Researcher: The target is SMC-Scp complex subunit ScpB from Thermogymnomonas acidicola: MDLIRRLEALLFATRQPLSVSDLSSLVGEEEGAVRKALRQLVKQYSGDGTAMEIRRIGHRYRMALKSEYVELAMPVAEAEMSRSEIDALAYIAKHPGCFRGELRYVVGSDYKSVLQSLKKKGLIYTRRYRNSERVRLTKAFYERFEIKEQQGEGKDVS

The starting design is a 68-residue minibinder: MIPVESTSPDFVTVEFELRFRDGTVVRPRQRFRREDVDGSSEESLMLEAQIVYANLHGDDVVSARILR

Folding the sequences together gives this model.
């Protein structure tokens, strides 16, 4: 049984960073064995024989493209988010606290599904206001993507 | 207007400047369908570039700008 290859397959299949505990549960092996295999996997990916690397983010691991290859890859890469989801996020960033129903005019009749998906991703949150909801970006969004919460350049004048 | 470098009738290439927390700057190019460039704000295109970069590399982008 090749534990290193199974861990590699899991890290390839998902973009979400996975902890040793997550991986242990998924492969059915003890955490000590998983840690040992991960150290070997990271070492195998650290050389020049691959465009990929295994990144450690806190206590989690993720497979990623080495930075020198990102510019080559971007023309063929996907956001793995719909156009509607990205448009909604950009609108909400520009109009923090907007009403949920406003998104109907940005992304169309599917706006409820789009917002539910973004909420599940942890990128937006809602706050009740009477019989409706106001929508804002999460702290995690602002920390990750550095879109400034509102600026004069984002106003209607431009 | 969003500045674009046309490569074919159905697609356009947009160049971005992405800045990272450590001060590193990269200038990737991303291909969009022309209809997406025409129908989306600059903010949406810049956000998409940040998301795609984050998906590929896993680091957080600090800022993005469209280049001319």
């Amino acid at each position: 049984m090749d534990l290193i290859r199974r861990l590699e397959a899991l890290l390839f299949a998902t973009r979400q960073p996975l902890s040793v505990s997550d991986l242990s549960s998924l492969v059915g092996e003890e955490e000590g064995a998983v840690r040992k295999a991960l150290r070997q996997l990271v070492k195998q990916y650290s050389g020049d024989g691959t465009a990929m690397e295994i990144r450690r983010i806190g206590h989690r691991y993720r497979m990623a493209l080495k930075s020198e290859y990102v510019e080559l890859a971007m023309p063929v890469a996907e956001a793995e988010m719909s156009r509607s989801e990205i448009d909604a996020l950009a609108y909400i960033a520009k109009h923090p606290g907007c009403f949920r129903g406003e998104l109907r005019y940005v992304v169309g009749s599917d706006y409820k599904s789009v917002l539910q998906s973004l909420k599940k991703k942890g990128l937006i949150y809602t706050r009740r206001y009477r019989n409706s909801e106001r929508v804002r970006l999460t702290k995690a969004f602002y920390e990750r993507f550095e879109i400034k919460e509102q600026q004069g350049e984002g106003k209607d004048v431009s | 207007m969003i500045p674009v470098e046309s490569t074919s009738p159905d697609f356009v290439t947009v160049e971005f400047e992405l800045r990272f927390r450590d001060g590193t700057v990269v200038r990737p190019r991303q291909r969009f369908r022309r209809e997406d460039v025409d129908g989306s704000s600059e903010e949406s295109l810049m956000l998409e570039a940040q998301i795609v970069y984050a998906n590929l590399h896993g680091d957080d982008v600090v800022s993005a700008r469209i280049l001319r």

How does it sit?

Modeller: Mainly on its second helix. Binder Leu47 and Ile51 meet a hydrophobic patch around target Phe145, while binder Val52, Tyr53 and Leu56 gather around target Met74. Polar contacts reach target Arg55, Arg62, Arg83 and Asp87. All structures and outcomes here are computed from models of the interface, not measured.

Researcher: What does D36V+S44Y+D60L do?

Modeller: Binder Asp36 rests against target Arg83, Ser44 hydrogen-bonds to target Arg83 and Asp87, and Asp60 is peripheral. Predicted binding is greatly reduced. The mutant has no reliable placement; tyrosine may be too bulky for serine's site.

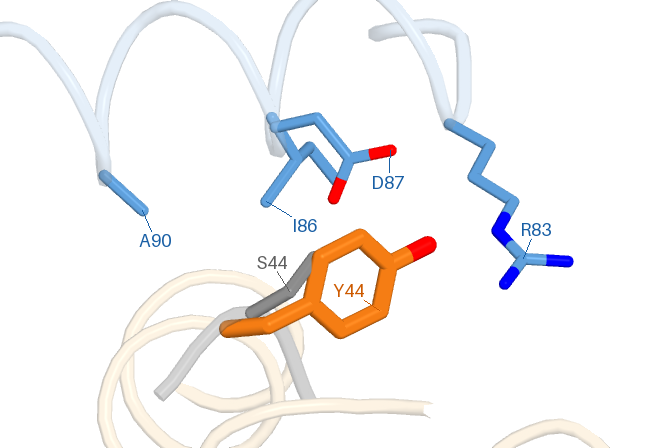
S44Y near target Arg83 and Asp87, with the old side chain gray, the new one orange and target residues blue. Dashes in these pictures mark polar contacts in a single prediction; only those that persist from model to model count as bonds in the text.

Researcher: And R27S+G58Q+D59W?

Modeller: In the binder's loops, Arg27's backbone bonds to target Glu71, while Gly58 and Asp59 graze target Arg55. The modelled interface deteriorates sharply. Binder Gln58 gains a backbone bond to target Arg55, but His57 loses its own, and the Glu71 bond disappears, suggesting the loops shift.

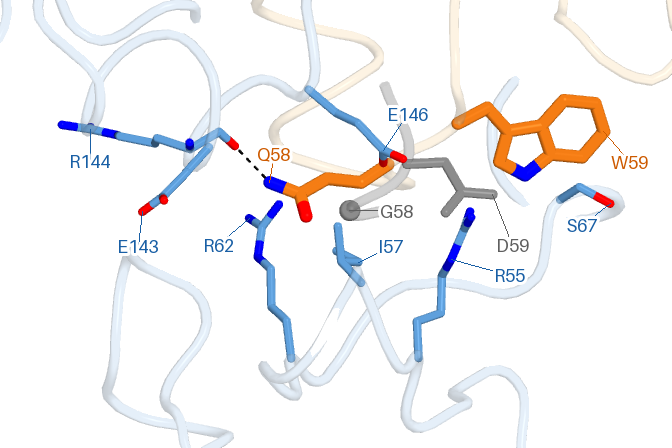
D59W and G58Q near target Arg55, Arg62 and Glu146.

Researcher: What about A54E+D59W?

Modeller: Binder Ala54 bonds through its backbone to target Arg62, and Asp59 lies by target Arg55. The pair is predicted to be very damaging, leaving no dependable pose. Both mutants containing D59W suffer, though neither isolates it.

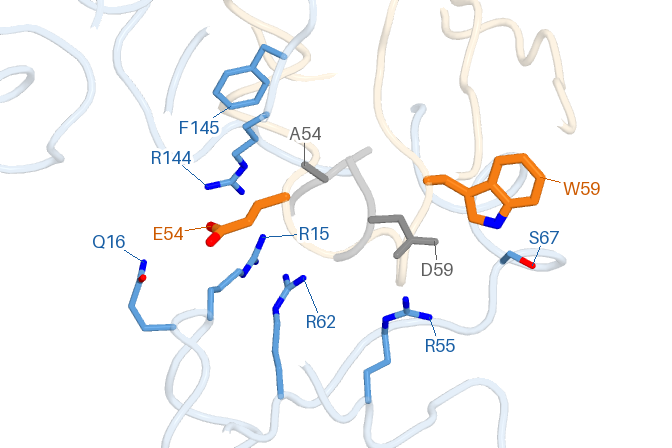
A54E and D59W, laid onto the earlier design's pose, near target Arg55, Arg62 and Phe145.

Researcher: How does R29K+L47A+N55S+V62Y fare?

Modeller: Binder Leu47 nestles among target Ile86, Leu89, Ala90, Phe141 and Phe145, Asn55's backbone bonds to target Arg62, and the other two are marginal. Predicted affinity decreases steeply. Binder Ser55 keeps the bond, but Ala47 reaches only target Ala90, so lost hydrophobic packing is a likely cause.

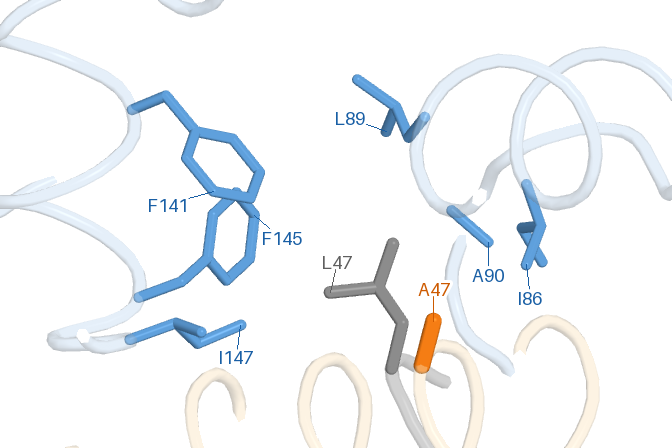
L47A among target Ile86, Leu89, Ala90, Phe141 and Phe145.

Researcher: And G39R+Q50A+A54Q+N55Q?

Modeller: Binder Gly39 has no steady contact, Gln50 touches target Phe145, and the backbones of Ala54 and Asn55 bond to target Arg62. Predicted binding is improved, and this becomes the working design. Both glutamines keep those bonds. Binder Gln54 also meets target Phe145 and bonds to the backbone of target Arg144, while Gln55 bonds to the target backbone at Glu78 and Glu80. Binder Arg39 and Ala50 make no lasting contact, so the glutamines' longer reach probably helps.

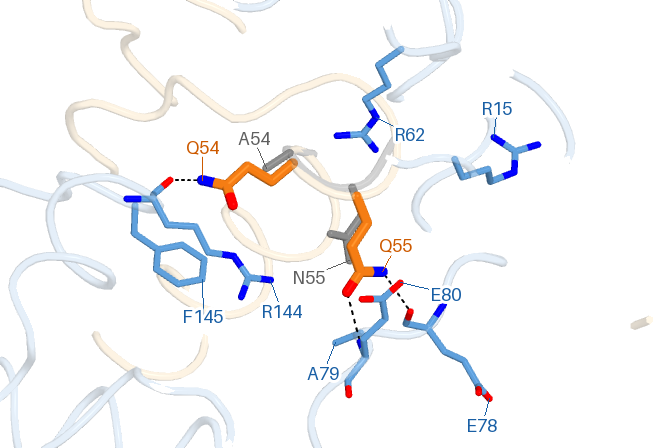
N55Q and A54Q near target Arg62, Glu78, Glu80, Arg144 and Phe145.

Researcher: What happens with R19N+R21A?

Modeller: Neither binder arginine touches the target steadily. The changes are predicted to be tolerated, without gain, and are not kept. The replacements make no steady contact either, which may explain the indifference.

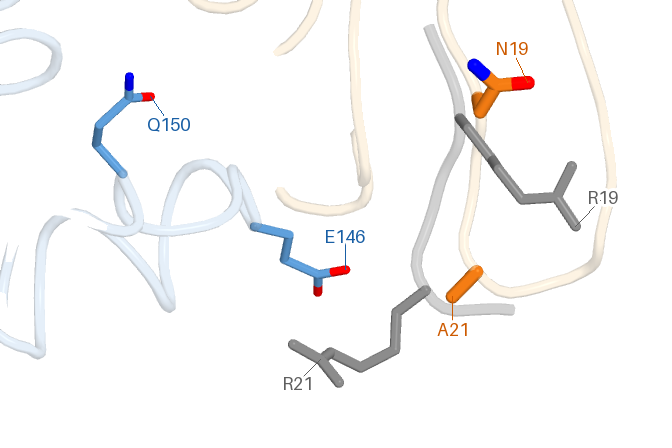
R21A and R19N with target Glu146 and Gln150.

Researcher: And D36Q+A50V?

Modeller: Binder Asp36 now forms a salt bridge with target Arg83, while Ala50 has no partner. Predicted affinity decreases. Binder Gln36 still touches that arginine, Val50 only brushes target Phe145, and Ser40 loses its bond to target Asp87. Removing the charge pair plausibly contributes.

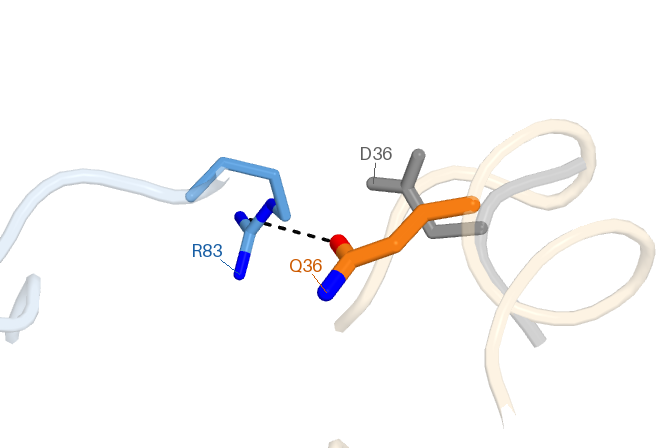
D36Q beside target Arg83.

Researcher: What about S40Y+L45E+L56W+V62F?

Modeller: Binder Ser40 bonds to target Asp87, and Leu56 sits among target Leu65, Val70, Ala73, Met74 and Ala77; the other two are peripheral. This set is predicted to be very harmful. No trustworthy pose emerges, perhaps because tryptophan overfills the leucine's pocket.

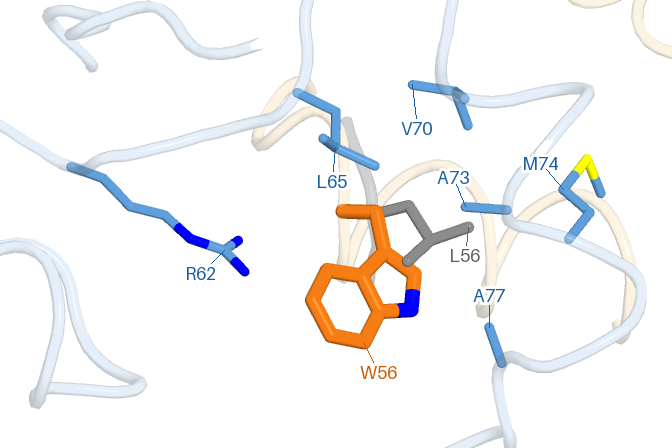
L56W among target Leu65, Val70, Ala73, Met74 and Ala77.

Researcher: How about S6T+S40R+E48N+Q54E?

Modeller: Binder Ser6 has no partner, Ser40 bonds to target Asp87, Glu48 pairs with target Arg83, and Gln54 engages target Arg62, Arg144 and Phe145. The modelled interface deteriorates. Binder Glu54 keeps only its backbone bond, and Asn48 loses the salt bridge. Binder Arg40 pairs with target Asp87 but approaches the like-charged Arg83. Any of these could contribute.

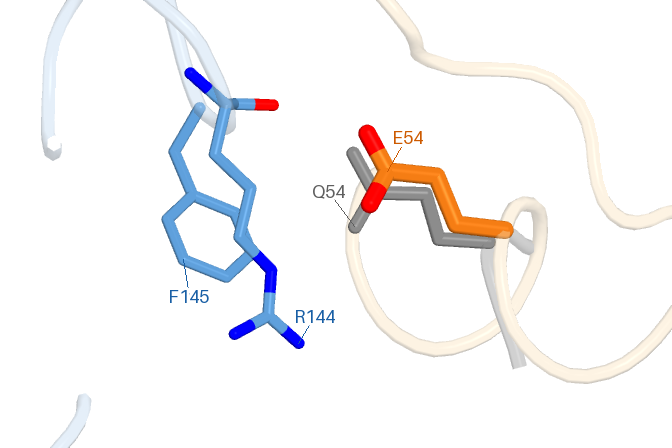
Q54E beside target Arg144 and Phe145.

Researcher: And R21N+P28R+L56M?

Modeller: Binder Pro28 and Leu56 both touch target Met74, while Arg21 has no steady contact. Predicted binding is reduced. Binder Met56 stays in the pocket but misses target Val70, and Arg28 lies against target Glu71 instead. The hydrophobic patch is probably less well covered.

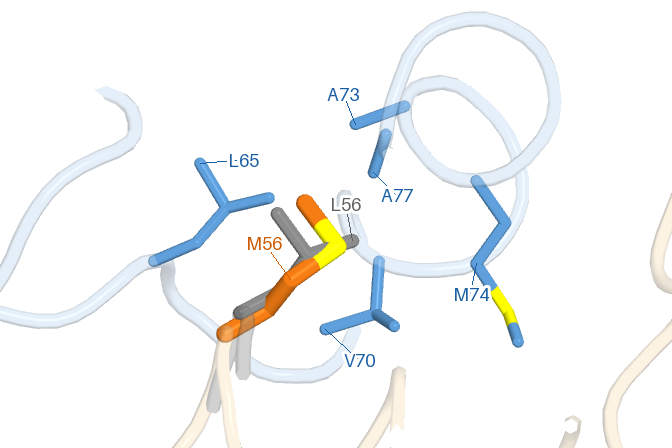
L56M among target Leu65, Val70 and Met74.

Researcher: What does L47I+H57Y do?

Modeller: Binder Leu47 reaches target Phe141 and Phe145, and His57 hydrogen-bonds to target Arg55 and the backbone of target Leu65. The pair is predicted to be damaging. Binder Ile47 misses both phenylalanines, and of the hydrogen bonds Tyr57 keeps only its backbone's. Shape and polar-group placement seem to matter even between similar residues.

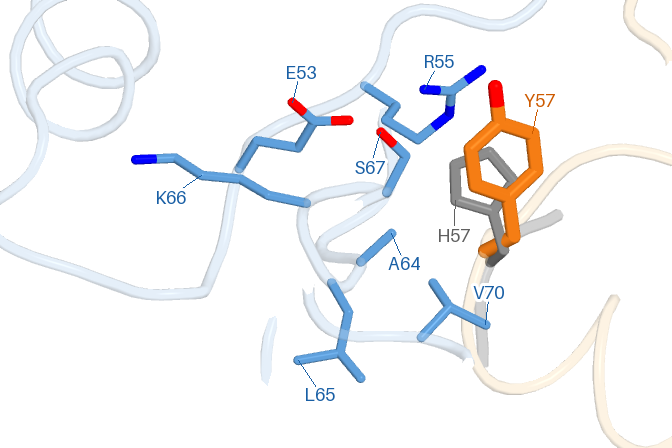
H57Y near target Arg55, Leu65, Ser67 and Val70.

Researcher: What about R31K+E48D+H57R?

Modeller: Binder Arg31 touches target Pro75, Glu48 pairs with target Arg83, and His57 bonds to target Arg55 and Leu65. Predicted affinity increases, and all three changes join the working design. Binder Asp48 preserves its salt bridge, while Lys31 makes little contact. Binder Arg57 keeps the bond to target Leu65 and adds a salt bridge to target Glu53. That pairing may outweigh repulsion from target Arg55, although the change is not tested alone.

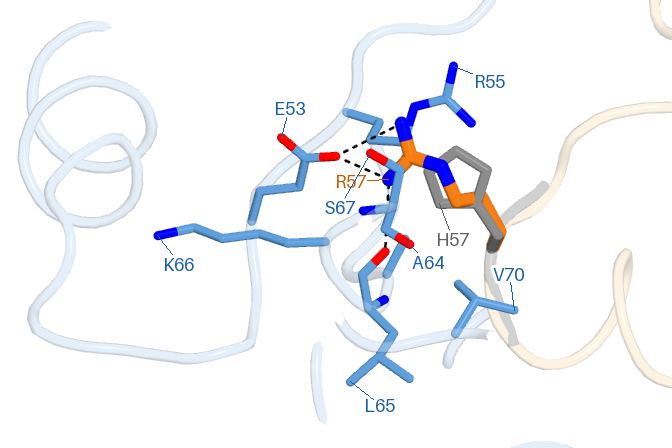
H57R near target Glu53, Arg55 and Leu65.

Researcher: And Q55N+R57Y?

Modeller: Binder Gln55 holds the target backbone at Glu78 and Glu80, and Arg57 engages target Glu53 and Leu65. Predicted binding is greatly reduced. Those bonds all vanish, presumably because asparagine is too short and tyrosine lacks arginine's charge and flexible reach.

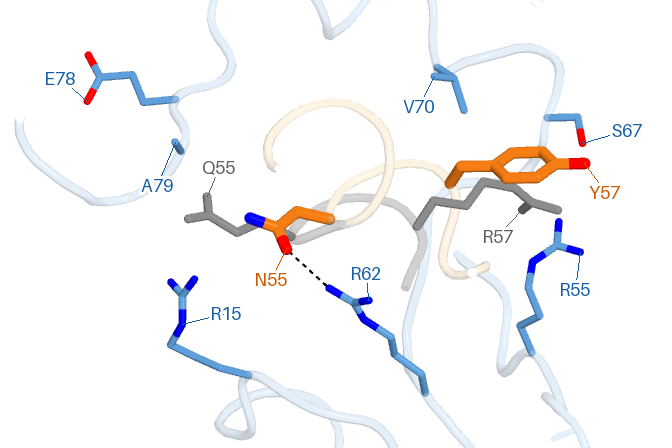
R57Y and Q55N near target Arg55, Arg62, Val70 and Glu78.

Researcher: How does D36Q+E43R+L47M+S63T fare?

Modeller: Binder Asp36 touches target Arg83, Glu43 pairs with target Lys94, Leu47 fills its hydrophobic site, and Ser63 meets target Gln150. The modelled interface deteriorates severely. Binder Met47 gains target Ile147 but loses Ile86 and Phe145. Binder Arg43 pairs with target Glu149 while lying against Lys94. Poorer packing and neighbouring positive charges may both count.

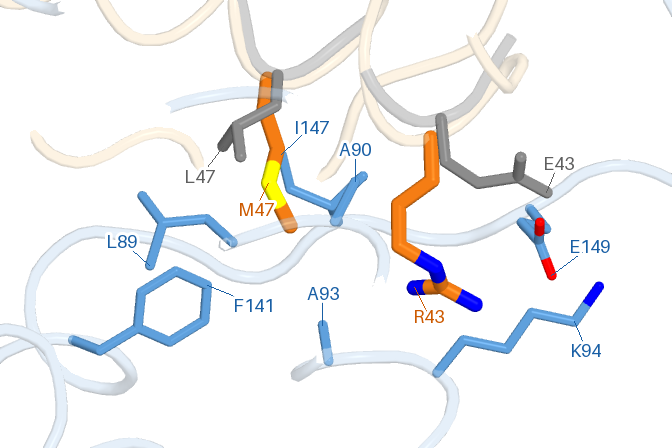
L47M and E43R near target Leu89, Lys94, Phe141 and Glu149.

Researcher: And V26F+R29K+L45A+V52S?

Modeller: Binder Val52 lies against target Met74, Ala77, Glu78 and Ala79; the others only skim the surface. Predicted affinity decreases sharply, and the placement becomes uncertain. Putting polar serine into valine's largely hydrophobic site is one plausible cause.

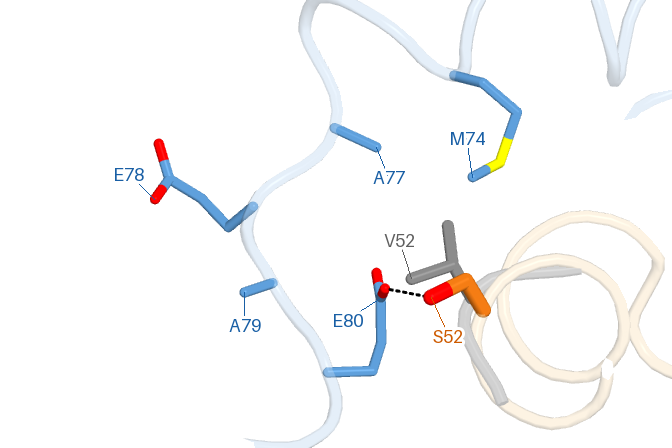
V52S near target Met74, Ala77 and Ala79.

Researcher: What happens with R19Y+S40N+D59Y?

Modeller: Binder Arg19 has no partner, Ser40 bonds to target Arg83 and Asp87, and Asp59 now pairs with target Arg55. The mutant is predicted to be very damaging. All three replacements make only glancing contact, so the lost hydrogen bonds and salt bridge probably account for it.

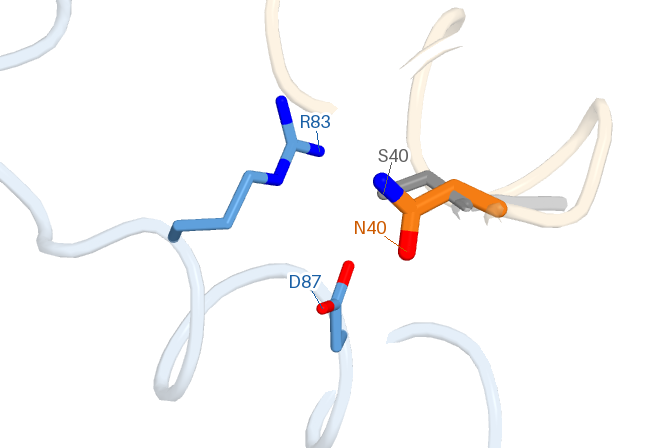
S40N beside target Arg83 and Asp87.

Researcher: What about R21F+R39E+A50Y+Q55N?

Modeller: In the working design, binder Arg21 pairs with target Glu146, Arg39 is marginal, Ala50 touches target Ile147, and Gln55 bonds to target Glu78 and Glu80. Predicted binding is much reduced. The salt bridge goes, binder Asn55 keeps only its backbone bond to target Arg62, and Leu47 leaves both target phenylalanines. Asparagine again looks too short, and binder Tyr50 may displace the helix.

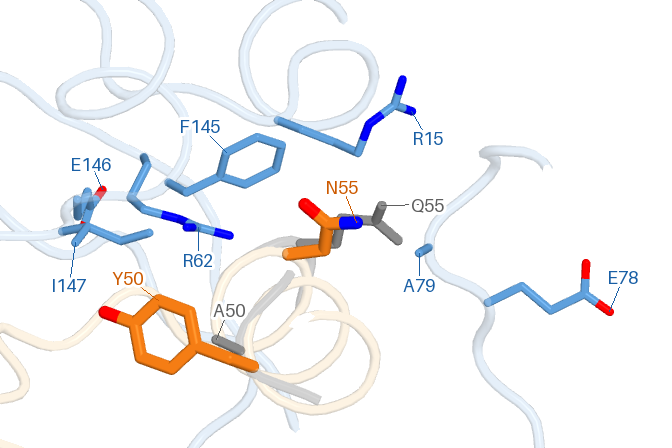
Q55N and A50Y near target Arg62, Glu78, Phe145 and Ile147.

Researcher: And E43Q+S44D+Y53E+Q54K?

Modeller: Binder Glu43 pairs with target Lys94, Ser44 bonds to target Arg83 and Asp87, Tyr53 covers target Val70 and Met74, and Gln54 bonds to target Arg144. These changes are predicted to be highly harmful. No credible pose remains to explain why, but acids facing target Asp87 and a hydrophobic patch would probably be unfavorable.

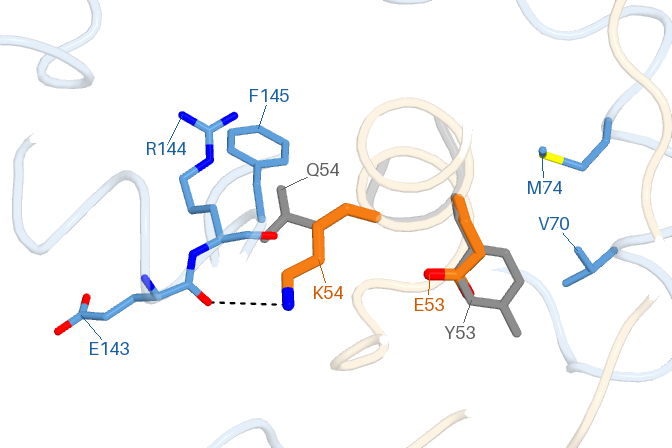
Q54K and Y53E near target Val70, Met74, Arg144 and Phe145.

Researcher: What does F20P+D59E do?

Modeller: Binder Phe20, in the first strand, has no steady target contact, and Asp59 pairs with target Arg55. The modelled interface improves, and both changes are kept. Binder Glu59 retains the salt bridge, Pro20 stays off the target, and Leu18 now touches target Met74. A small rearrangement may help, but the contacts do not clearly explain the gain.

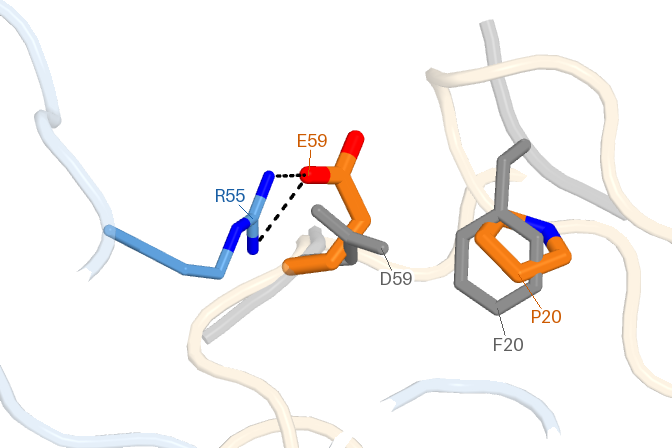
D59E and F20P with target Arg55.

Researcher: Which design is best overall?

Modeller: The one carrying F20P+R31K+G39R+E48D+Q50A+A54Q+N55Q+H57R+D59E. Its interface is confidently modelled, and predicted binding is greatly improved over the start. Its sequence is: MIPVESTSPDFVTVEFELRPRDGTVVRPRQKFRREDVDRSSEESLMLDAAIVYQQLRGEDVVSARILR

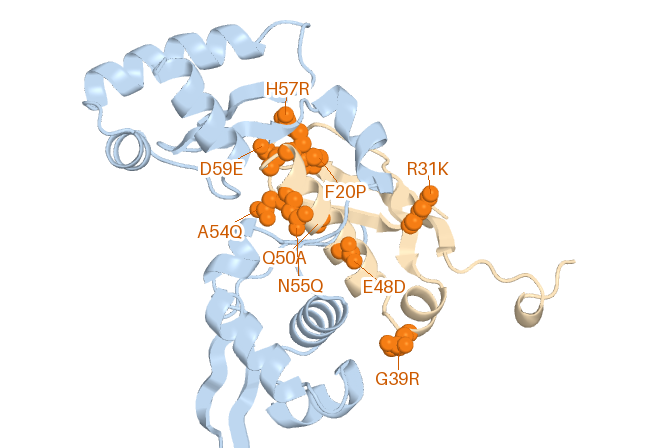
The final complex, with the target pale blue, the binder pale orange and side chains that differ from the start as orange spheres.

Researcher: What does this target want from a binder?

Modeller: The predictions favor a helix with closely fitted hydrophobic side chains: binder Leu47 and Ile51 against target Ile86 and Phe145, and binder Val52, Tyr53 and Leu56 around target Met74. Alongside these, they favor glutamines at binder positions 54 and 55, long enough to reach target Arg144 and the target backbone at Glu78 and Glu80.

Around that core, they favor small serines at binder 40 and 44 facing target Arg83 and Asp87, and matched charges: arginine at binder 57 for target Glu53, and acids at binder 43, 48 and 59 for target Lys94, Arg83 and Arg55, respectively.

Because the changes come in groups, single-position lessons remain inferences. Still, the predictions argue against resizing or reshaping the leucines at binder 47 and 56, shortening binder Gln55, putting serine or an acid on the target's Met74 patch, and replacing polar contacts with bulky aromatics.